Mutational analysis of a minibinder against a DUF1330 domain-containing protein

The starting design is a 67-residue minibinder that lays two helices and their neighboring loops against a DUF1330 domain-containing protein from Pseudomonadota. Every structure here is a computed model, and every outcome is inferred from those models with no measurement behind it.

Target sequence: MENLLQPTGDQVRAFRNRQSGEPIAMLNLLKFKSHATYEDGRDSSLSGREAYALYAKNFREIMEPEGVTILYSGDVRGLLIGHGDDLWDAVALIRYPNTQVMLDMLRNEAYQAAQHHRAAGLEGQLLVECGEGFGF

Starting design: MSELSDEELRRLPEVQLKAYGSRKAMAEQIRVIAYMILGLEEPVELDPEMTPEEMIAKIREAVRRQQ

A model of the two together, with the target as the first chain:
């Protein structure tokens, strides 16, 4: 699997084609840089995780009032079942009331202004779109 | 509203440049937002040295051609 920072055009097209107005959950599988590296070249003593935390704090402040819920976030500790040789560092499961709320987030200037913290801290990720939950 | 207003689109280069401090990073982020918000399906080339007005005009032309 390849961890990236931004969606491709094809992924965005598929995302938009799946829109239904129903709640979605976004599963974030995150790999942090060891040290934050800012695009503007600023010196920073932050770890990658610490820089990402600045982005995450801003995200929560902006988006929780819009109905977004952090269902879970936590560290990856290892595999109990299966095989893999390059695990993510952390997981965050975020519920959006619908895809439009997520799109509205991207146009929010305060959200945009904090994106450089994400870029500074995150080596890459998978972002997996999940539909409305169901009971097993 | 899912669409960017003319004012939001006009301000986008300024906001991104201030956040990232790099014209290259600014151009890349504007491209991603155009994909996500405006539904642009085909690549649009944004030269980091373009003025904000030039970038916006190029994005609008690309969206128009797609319709």
């Amino acid at each position: 699997m390849e961890n990236l920072l931004q969606p491709t055009g094809d992924q965005v097209r598929a995302f938009r084609n799946r829109q239904s107005g129903e709640p979605i959950a976004m599963l974030n599988l995150l790999k942090f840089k060891s040290h934050a590296t800012y695009e503007d070249g600023r010196d920073s003593s932050l770890s990658g995780r610490e820089a990402y935390a600045l982005y995450a704090k801003n995200f929560r402040e902006i988006m929780e009032p819009e109905g977004v819920t952090i269902l879970y976030s936590g560290d990856v500790r290892g595999l109990l079942i299966g095989h893999g040789d390059d695990l993510w560092d952390a997981v965050a499961l975020i519920r959006y009331p619908n895809t439009q709320v997520m799109l509205d987030m991207l146009r929010n200037e305060a959200y945009q202004a904090a994106q450089h913290h994400r870029a500074a801290g995150l080596e890459g990720q998978l972002l997996v779109e999940c539909g409305e939950g169901f009971g097993f | 509203m899912s669409e960017l207003s003319d004012e939001e689109l006009r301000r986008l280069p300024e906001v991104q440049l201030k956040a990232y401090g790099s014209r290259k990073a600014m151009a890349e982020q504007i491209r991603v937002i155009a994909y996500m918000i405006l539904g642009l399906e085909e690549p649009v080339e944004l030269d980091p040295e373009m003025t904000p007005e030039e970038m916006i005009a190029k994005i609008r032309e690309a969206v128009r051609r797609q319709q």

The binder's N-terminal loop and first helix run along a mostly helical stretch of the target, from Arg107 to His116, forming salt bridges to Arg107 and Glu109. The second helix reaches toward the target's N-terminal segment, from Gln6 to Arg16, and toward Leu103 and Leu106. Binder residues around the turn between the helices meet the target loop carrying Glu39 and Asp40. Each trial mutates the incumbent, the best design up to that point, and is compared with it.

Trial 1. Binder Tyr20, at the end of the first helix, is mutated to Asn. The tyrosine rests against target Gln115 and His116, and its backbone hydrogen-bonds to that of target Asp40. Predicted binding is weaker, and the starting design stays. The variant has no reliably modelled position on the target. Asn could in principle keep the backbone bond, so the likely loss is the broad aromatic surface, which a short amide cannot replace.

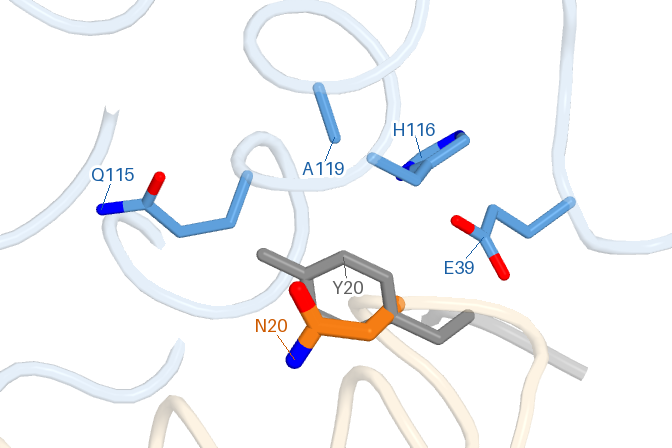
Tyr20 to Asn beside target Glu39, Gln115, His116 and Ala119, with the old side chain gray, the new one orange and target residues blue. Each close-up shows one of several predicted models, with close polar atoms joined by dashes; the text counts only contacts that most of the models share.

Trial 2. The mutation is Met36 to Leu in the binder's second helix. Met36 sits among target Pro7, Val12, Leu103 and Leu106, with a backbone hydrogen bond to Arg16. The variant is inferior by the score and is dropped. Its placement on the target is uncertain. Since Leu is also hydrophobic, shape probably matters: a shorter, branched side chain may not follow the path of the flexible methionine.

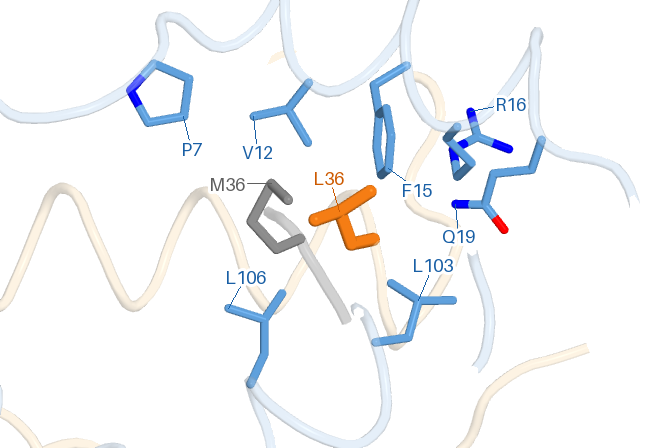
Met36 to Leu, with surrounding target residues including Pro7, Val12, Phe15, Leu103 and Leu106.

Trial 3. Two binder mutations are combined, Ser5 to Trp and Met36 to Gln. Ser5, in the N-terminal loop, only grazes target Arg107, while Met36 occupies the nonpolar pocket just described. The pair weakens predicted binding and is discarded. Again no dependable complex emerges. Gln is unbranched like Met but would bring a polar amide into a hydrophobic site, a plausible cost, although the bulky Trp may also contribute.

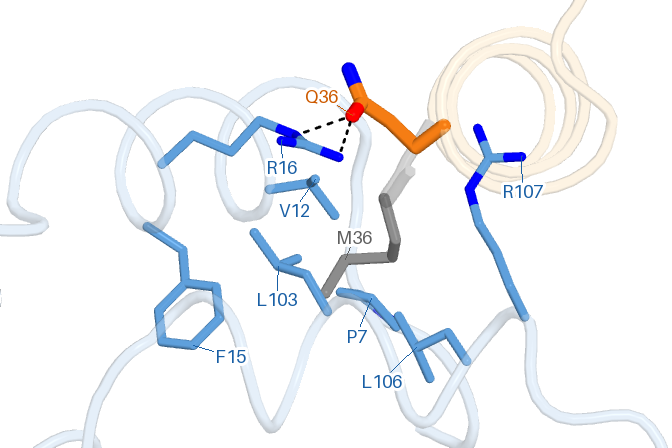
Met36 to Gln among target Pro7, Val12, Phe15, Arg16, Leu103, Leu106 and Arg107.

Trial 4. In the binder's second helix, Tyr35 goes to Glu and Ile37 to Val. Tyr35 lies on target Gly9 and Val12; Ile37 contacts target Leu106 and hydrogen-bonds to Arg16 through its backbone. This design is far superior by the score and becomes the incumbent. Glu35 only brushes Gly9 and Val12, while Val37 lies against Leu106 and Arg107 without the Arg16 bond. Elsewhere, binder Arg11 gains packing with target Glu109, Glu28 meets Gln6, and Gln29 hydrogen-bonds to Gln115, while Glu41 loses its packing on Arg13. The two smaller side chains may let the helix settle more favorably, but neither can be credited alone.

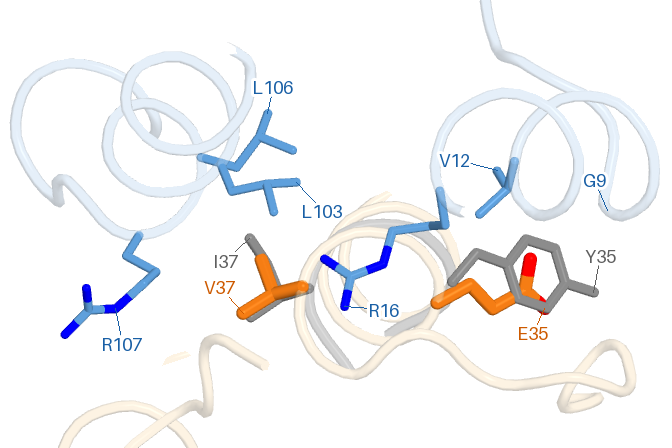
Tyr35 to Glu and Ile37 to Val, near target Gly9, Val12, Arg16, Leu106 and Arg107.

Trial 5. Binder Glu28, which leans on target Gln6 from the second helix, is mutated to Tyr. The result is weaker predicted binding, so Glu28 remains. Tyr28 still contacts Gln6, but the hydrogen bond from binder Gln29 to target Gln115 disappears. The ring finds no additional partner and may nudge the helix, though that bond alone need not explain the decline.

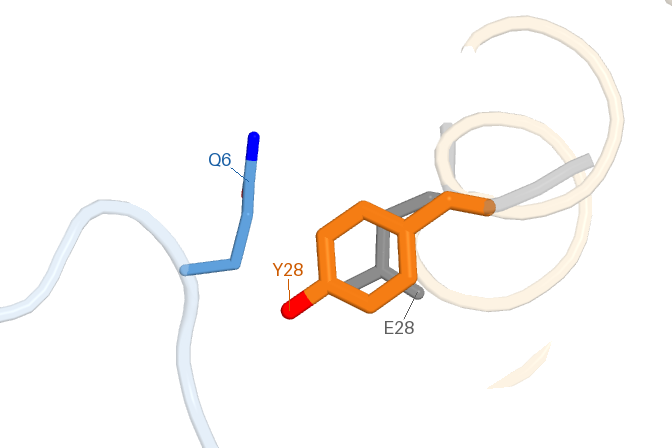
Glu28 to Tyr next to target Gln6.

Trial 6. Glu3 to Asp shortens an acidic side chain in the binder's N-terminal loop, where it has only marginal contact with target Arg107 in the incumbent. Predicted binding is essentially unchanged, and the mutation is not kept. Asp3 makes a backbone hydrogen bond to Arg107, while binder Val15 loses contact with target Gln112. A backbone bond requires no particular side chain, which may explain the indifference.

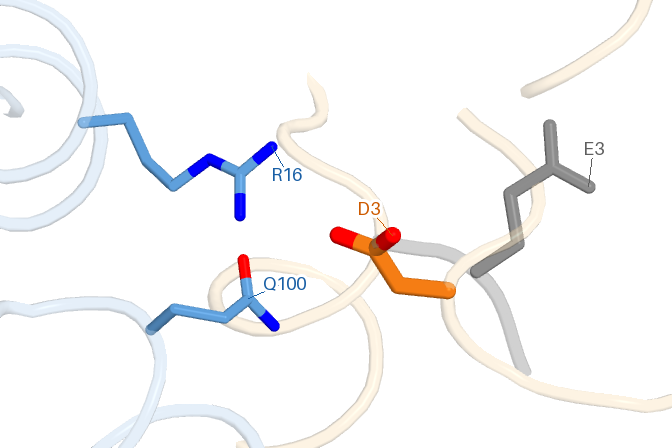
Glu3 to Asp, drawn with target Arg16 and Gln100.

Trial 7. Binder Ser2, a loop residue with no persistent target contact, is mutated to Asn. By the score the two designs are about level, and the incumbent stays. Asn2 just reaches target Gln100. One small polar residue probably serves as well as another at this end of the chain.

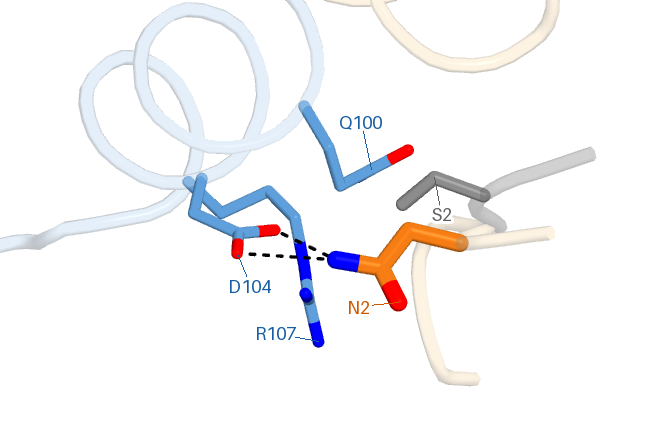
Ser2 to Asn, with target Gln100, Asp104 and Arg107.

Trial 8. The mutation is Gln16 to Ser in the binder's first helix, where the glutamine hydrogen-bonds to target Gln112. Predicted binding is stronger, and Ser16 is carried forward. The serine makes no lasting target contact, and binder Gln29 loses hydrogen bonds to target Gln6 and Gln115. However, three nonpolar binder residues gain packing: Leu12 on Gln112, Val15 on Ala113 and Ala19 on His116. Removing the glutamine may let the first helix seat better, with that packing outweighing the lost polar bonds.

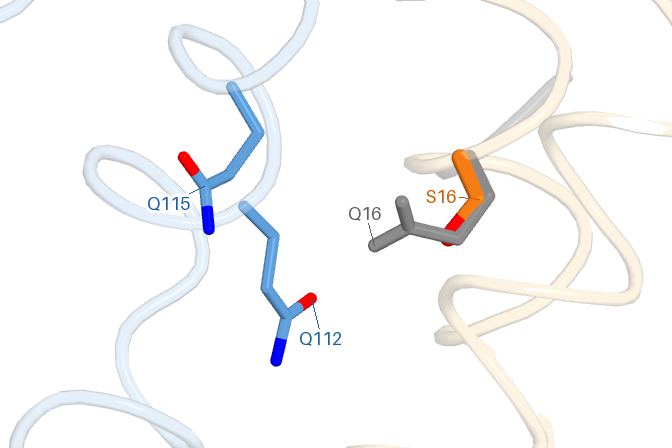
Gln16 to Ser beside target Gln112 and Gln115.

Trial 9. Binder Glu42, in the loop after the second helix, is changed to Asp. The glutamate skims target Arg13. The score hardly distinguishes the variant from the incumbent, which is retained. Asp42 touches Arg13 just as lightly, suggesting that side-chain length matters little in so loose a contact when the charge is preserved.

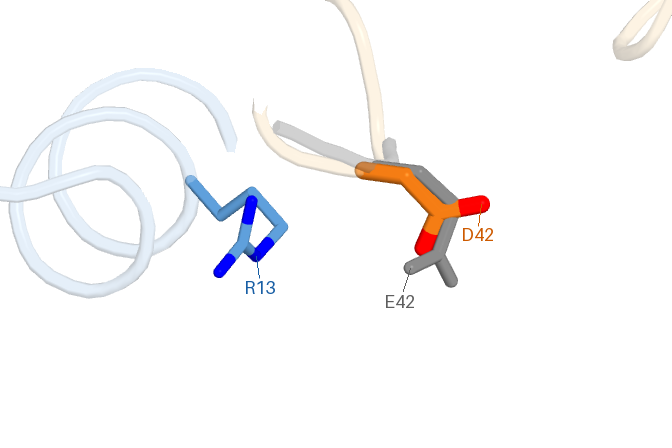
Glu42 to Asp near target Arg13.

Trial 10. Glu8 to Asp shortens the residue in the binder's first helix that forms a salt bridge with target Arg107. Predicted binding is much weaker, and Glu8 is kept. Asp8 still makes the salt bridge; binder Leu4 gains packing on Arg107, and Pro43 loses it on target Arg13. These contacts do not account for so large a decline. The shorter side chain may strain the pairing, and Asp is generally less favorable than Glu within a helix.

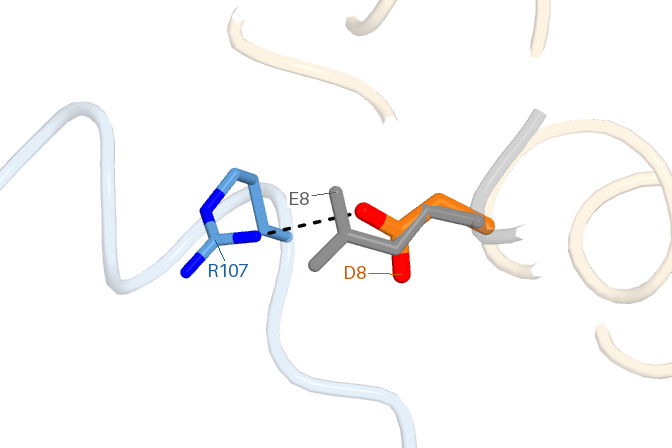
Glu8 to Asp opposite target Arg107.

Trial 11. Binder Val15 is mutated to Met, and Glu35 is returned to Tyr. Val15, in the first helix, nestles against target Glu109, Gln112 and Ala113, whereas Glu35 has only glancing contact with Gly9 and Val12. The combination is far inferior by the score and is rejected. The model cannot place it on the target with confidence. Met may be too long for the space that Val fills, and Tyr35 reverses part of the successful change in trial 4, but their effects cannot be separated.

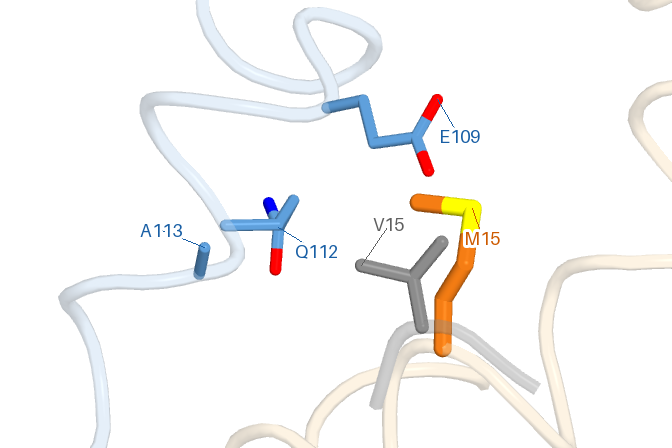
Val15 to Met facing target Glu109, Gln112 and Ala113.

Trial 12. Pro13 to Met alters a position in the binder's first helix that has no stable contact with the target. The variant is superior by the score and takes over as the incumbent. Met13 makes no stable contact either. Binder Leu4 gains packing on target Arg107, and Leu12 moves from Gln112 to Arg107 and Glu109. Binder Ala19 loses its backbone bond to His116, and Glu28 its contact with Gln6. The benefit is probably indirect: replacing proline restores a backbone hydrogen-bond donor and relaxes a constraint, which may reposition the adjacent Leu12.

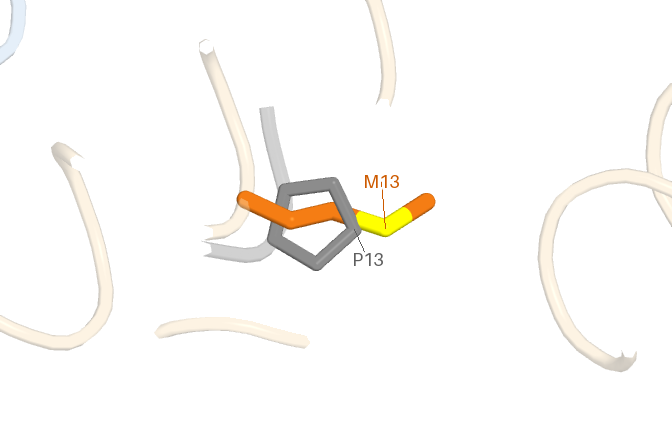
Pro13 to Met, with no target residue close enough to be drawn.

Trial 13. Glu3 to Asp is paired with Ser16 to Ile. Binder Glu3 now has a backbone hydrogen bond to target Arg107, and Ser16 has no regular partner. Predicted binding stays about the same, and neither mutation is adopted. Asp3 only grazes Arg107, while Ile16 packs against target Gln112. Binder Tyr20 gains contact with Ala119, and Gln29 loses its packing on Gln112. Ile16 may simply take over surface that Gln29 covered; a small side chain is apparently not essential at position 16.

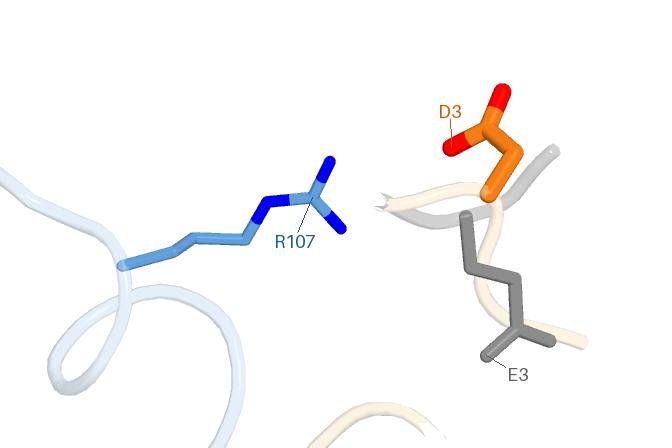
Glu3 to Asp, shown with target Arg107.

Trial 14. Glu3 to Asp is tested alone on the present incumbent, where the backbone of binder Glu3 bonds to target Arg107. The designs are comparable by the score, so Glu3 remains. Asp3 preserves the bond, consistent with a contact that depends little on side-chain length.

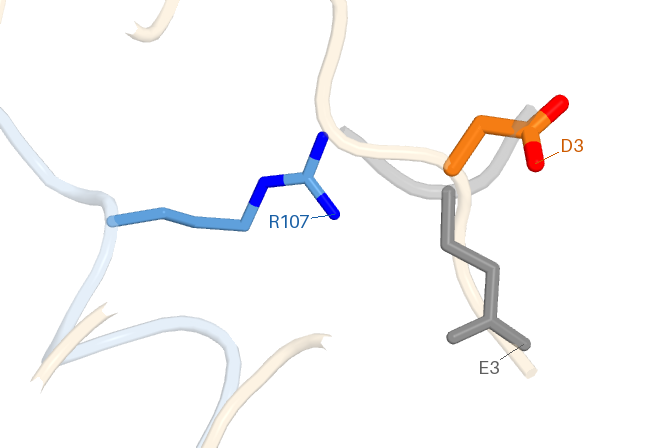
Glu3 to Asp alongside target Arg107.

Trial 15. Glu14 to Arg reverses a charge in the binder's first helix, at a position without sustained target contact. No appreciable change in predicted binding follows, and the incumbent stands. Arg14 also stays clear of the target, so the charge is presumably too remote to matter.

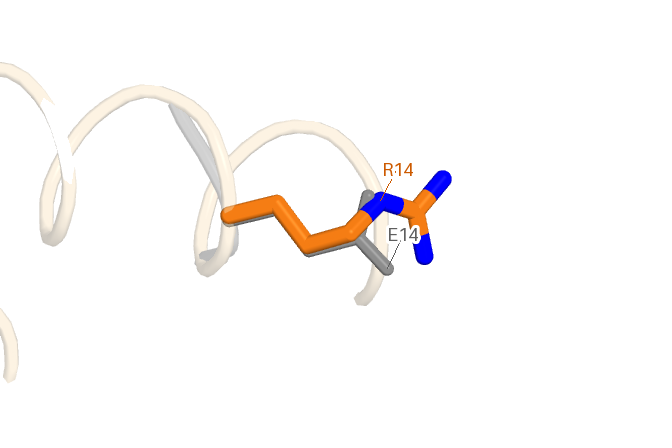
Glu14 to Arg, with no target residue near enough to appear.

Trial 16. Binder Ile33, which presses on target Gln112 from the second helix, is mutated to Ala. The variant proves inferior by the score and is set aside. Ala33 scarcely reaches target Leu106 and Gln112, and binder Gln29 loses both its hydrogen bond and its packing with Gln112. Binder Tyr20 gains contact with Ala119 and Glu28 with Gln6, evidently without compensating. The bulk of Ile probably fills space here and helps hold Gln112 against Gln29.

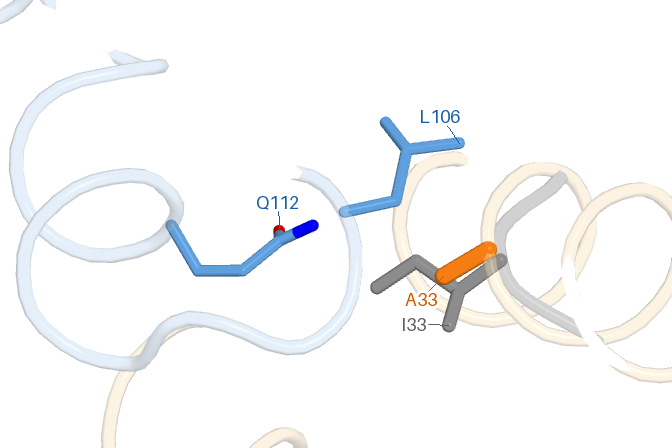
Ile33 to Ala near target Leu106 and Gln112.

Trial 17. Glu3 to Asp is combined with Val32 to Ile. Binder Glu3 bonds through its backbone to target Arg107, and Val32, in the second helix, lies against target Gln6 and Pro7. Predicted binding is about equal to that of the incumbent, which is kept. Both new residues preserve these contacts. The extra carbon of Ile32 seems to be accommodated without reaching a new partner.

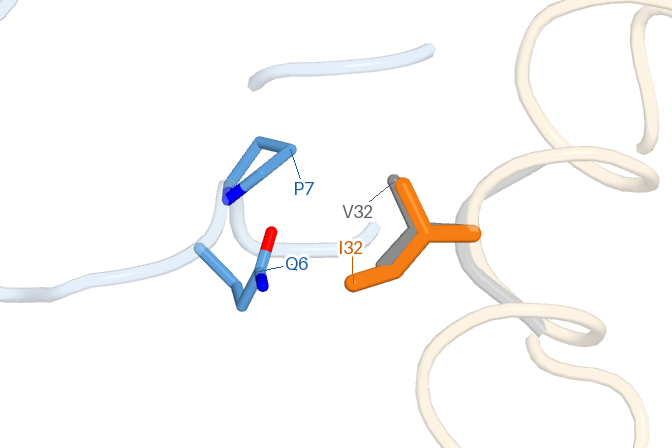
Val32 to Ile beside target Gln6 and Pro7.

The best design overall is that of trial 12. It carries Pro13 to Met, Gln16 to Ser, Tyr35 to Glu and Ile37 to Val. Its interface is modelled with confidence, and its predicted binding is far stronger than that of the starting design.

Final design: MSELSDEELRRLMEVSLKAYGSRKAMAEQIRVIAEMVLGLEEPVELDPEMTPEEMIAKIREAVRRQQ

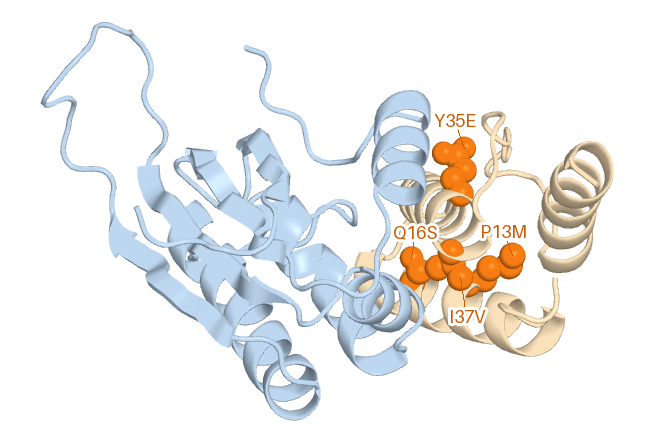
The final complex, with the target pale blue, the binder pale orange and side chains that differ from the start as orange spheres.

Against this target, the predictions favor a flexible hydrophobic Met at binder position 36, among target Val12, Phe15, Leu103 and Leu106, and an aromatic Tyr at position 20, against Gln115 and His116. Target Arg107 and Glu109 are matched by the opposite charges of binder Glu8 and Arg11, with the full length of Glu preferred at position 8. Binder Leu12, Val15 and Ala19 supply nonpolar packing along the first helix, while Ile33 supplies bulk at target Gln112, beside the hydrogen-bonding Gln29. Position 32 appears to accept Val or Ile, and positions 2, 3, 14 and 42 tolerate the substitutions tried.

The predictions also favor Met over Pro at position 13, Ser over Gln at 16, and Glu35 with Val37 as a pair. They argue against Leu at 36, Asn at 20, Asp at 8, Tyr at 28 and Ala at 33, and against the combinations of Trp5 with Gln36 and Met15 with Tyr35. The favored designs preserve the close-fitting side chains and appear to gain from how the helices seat around them.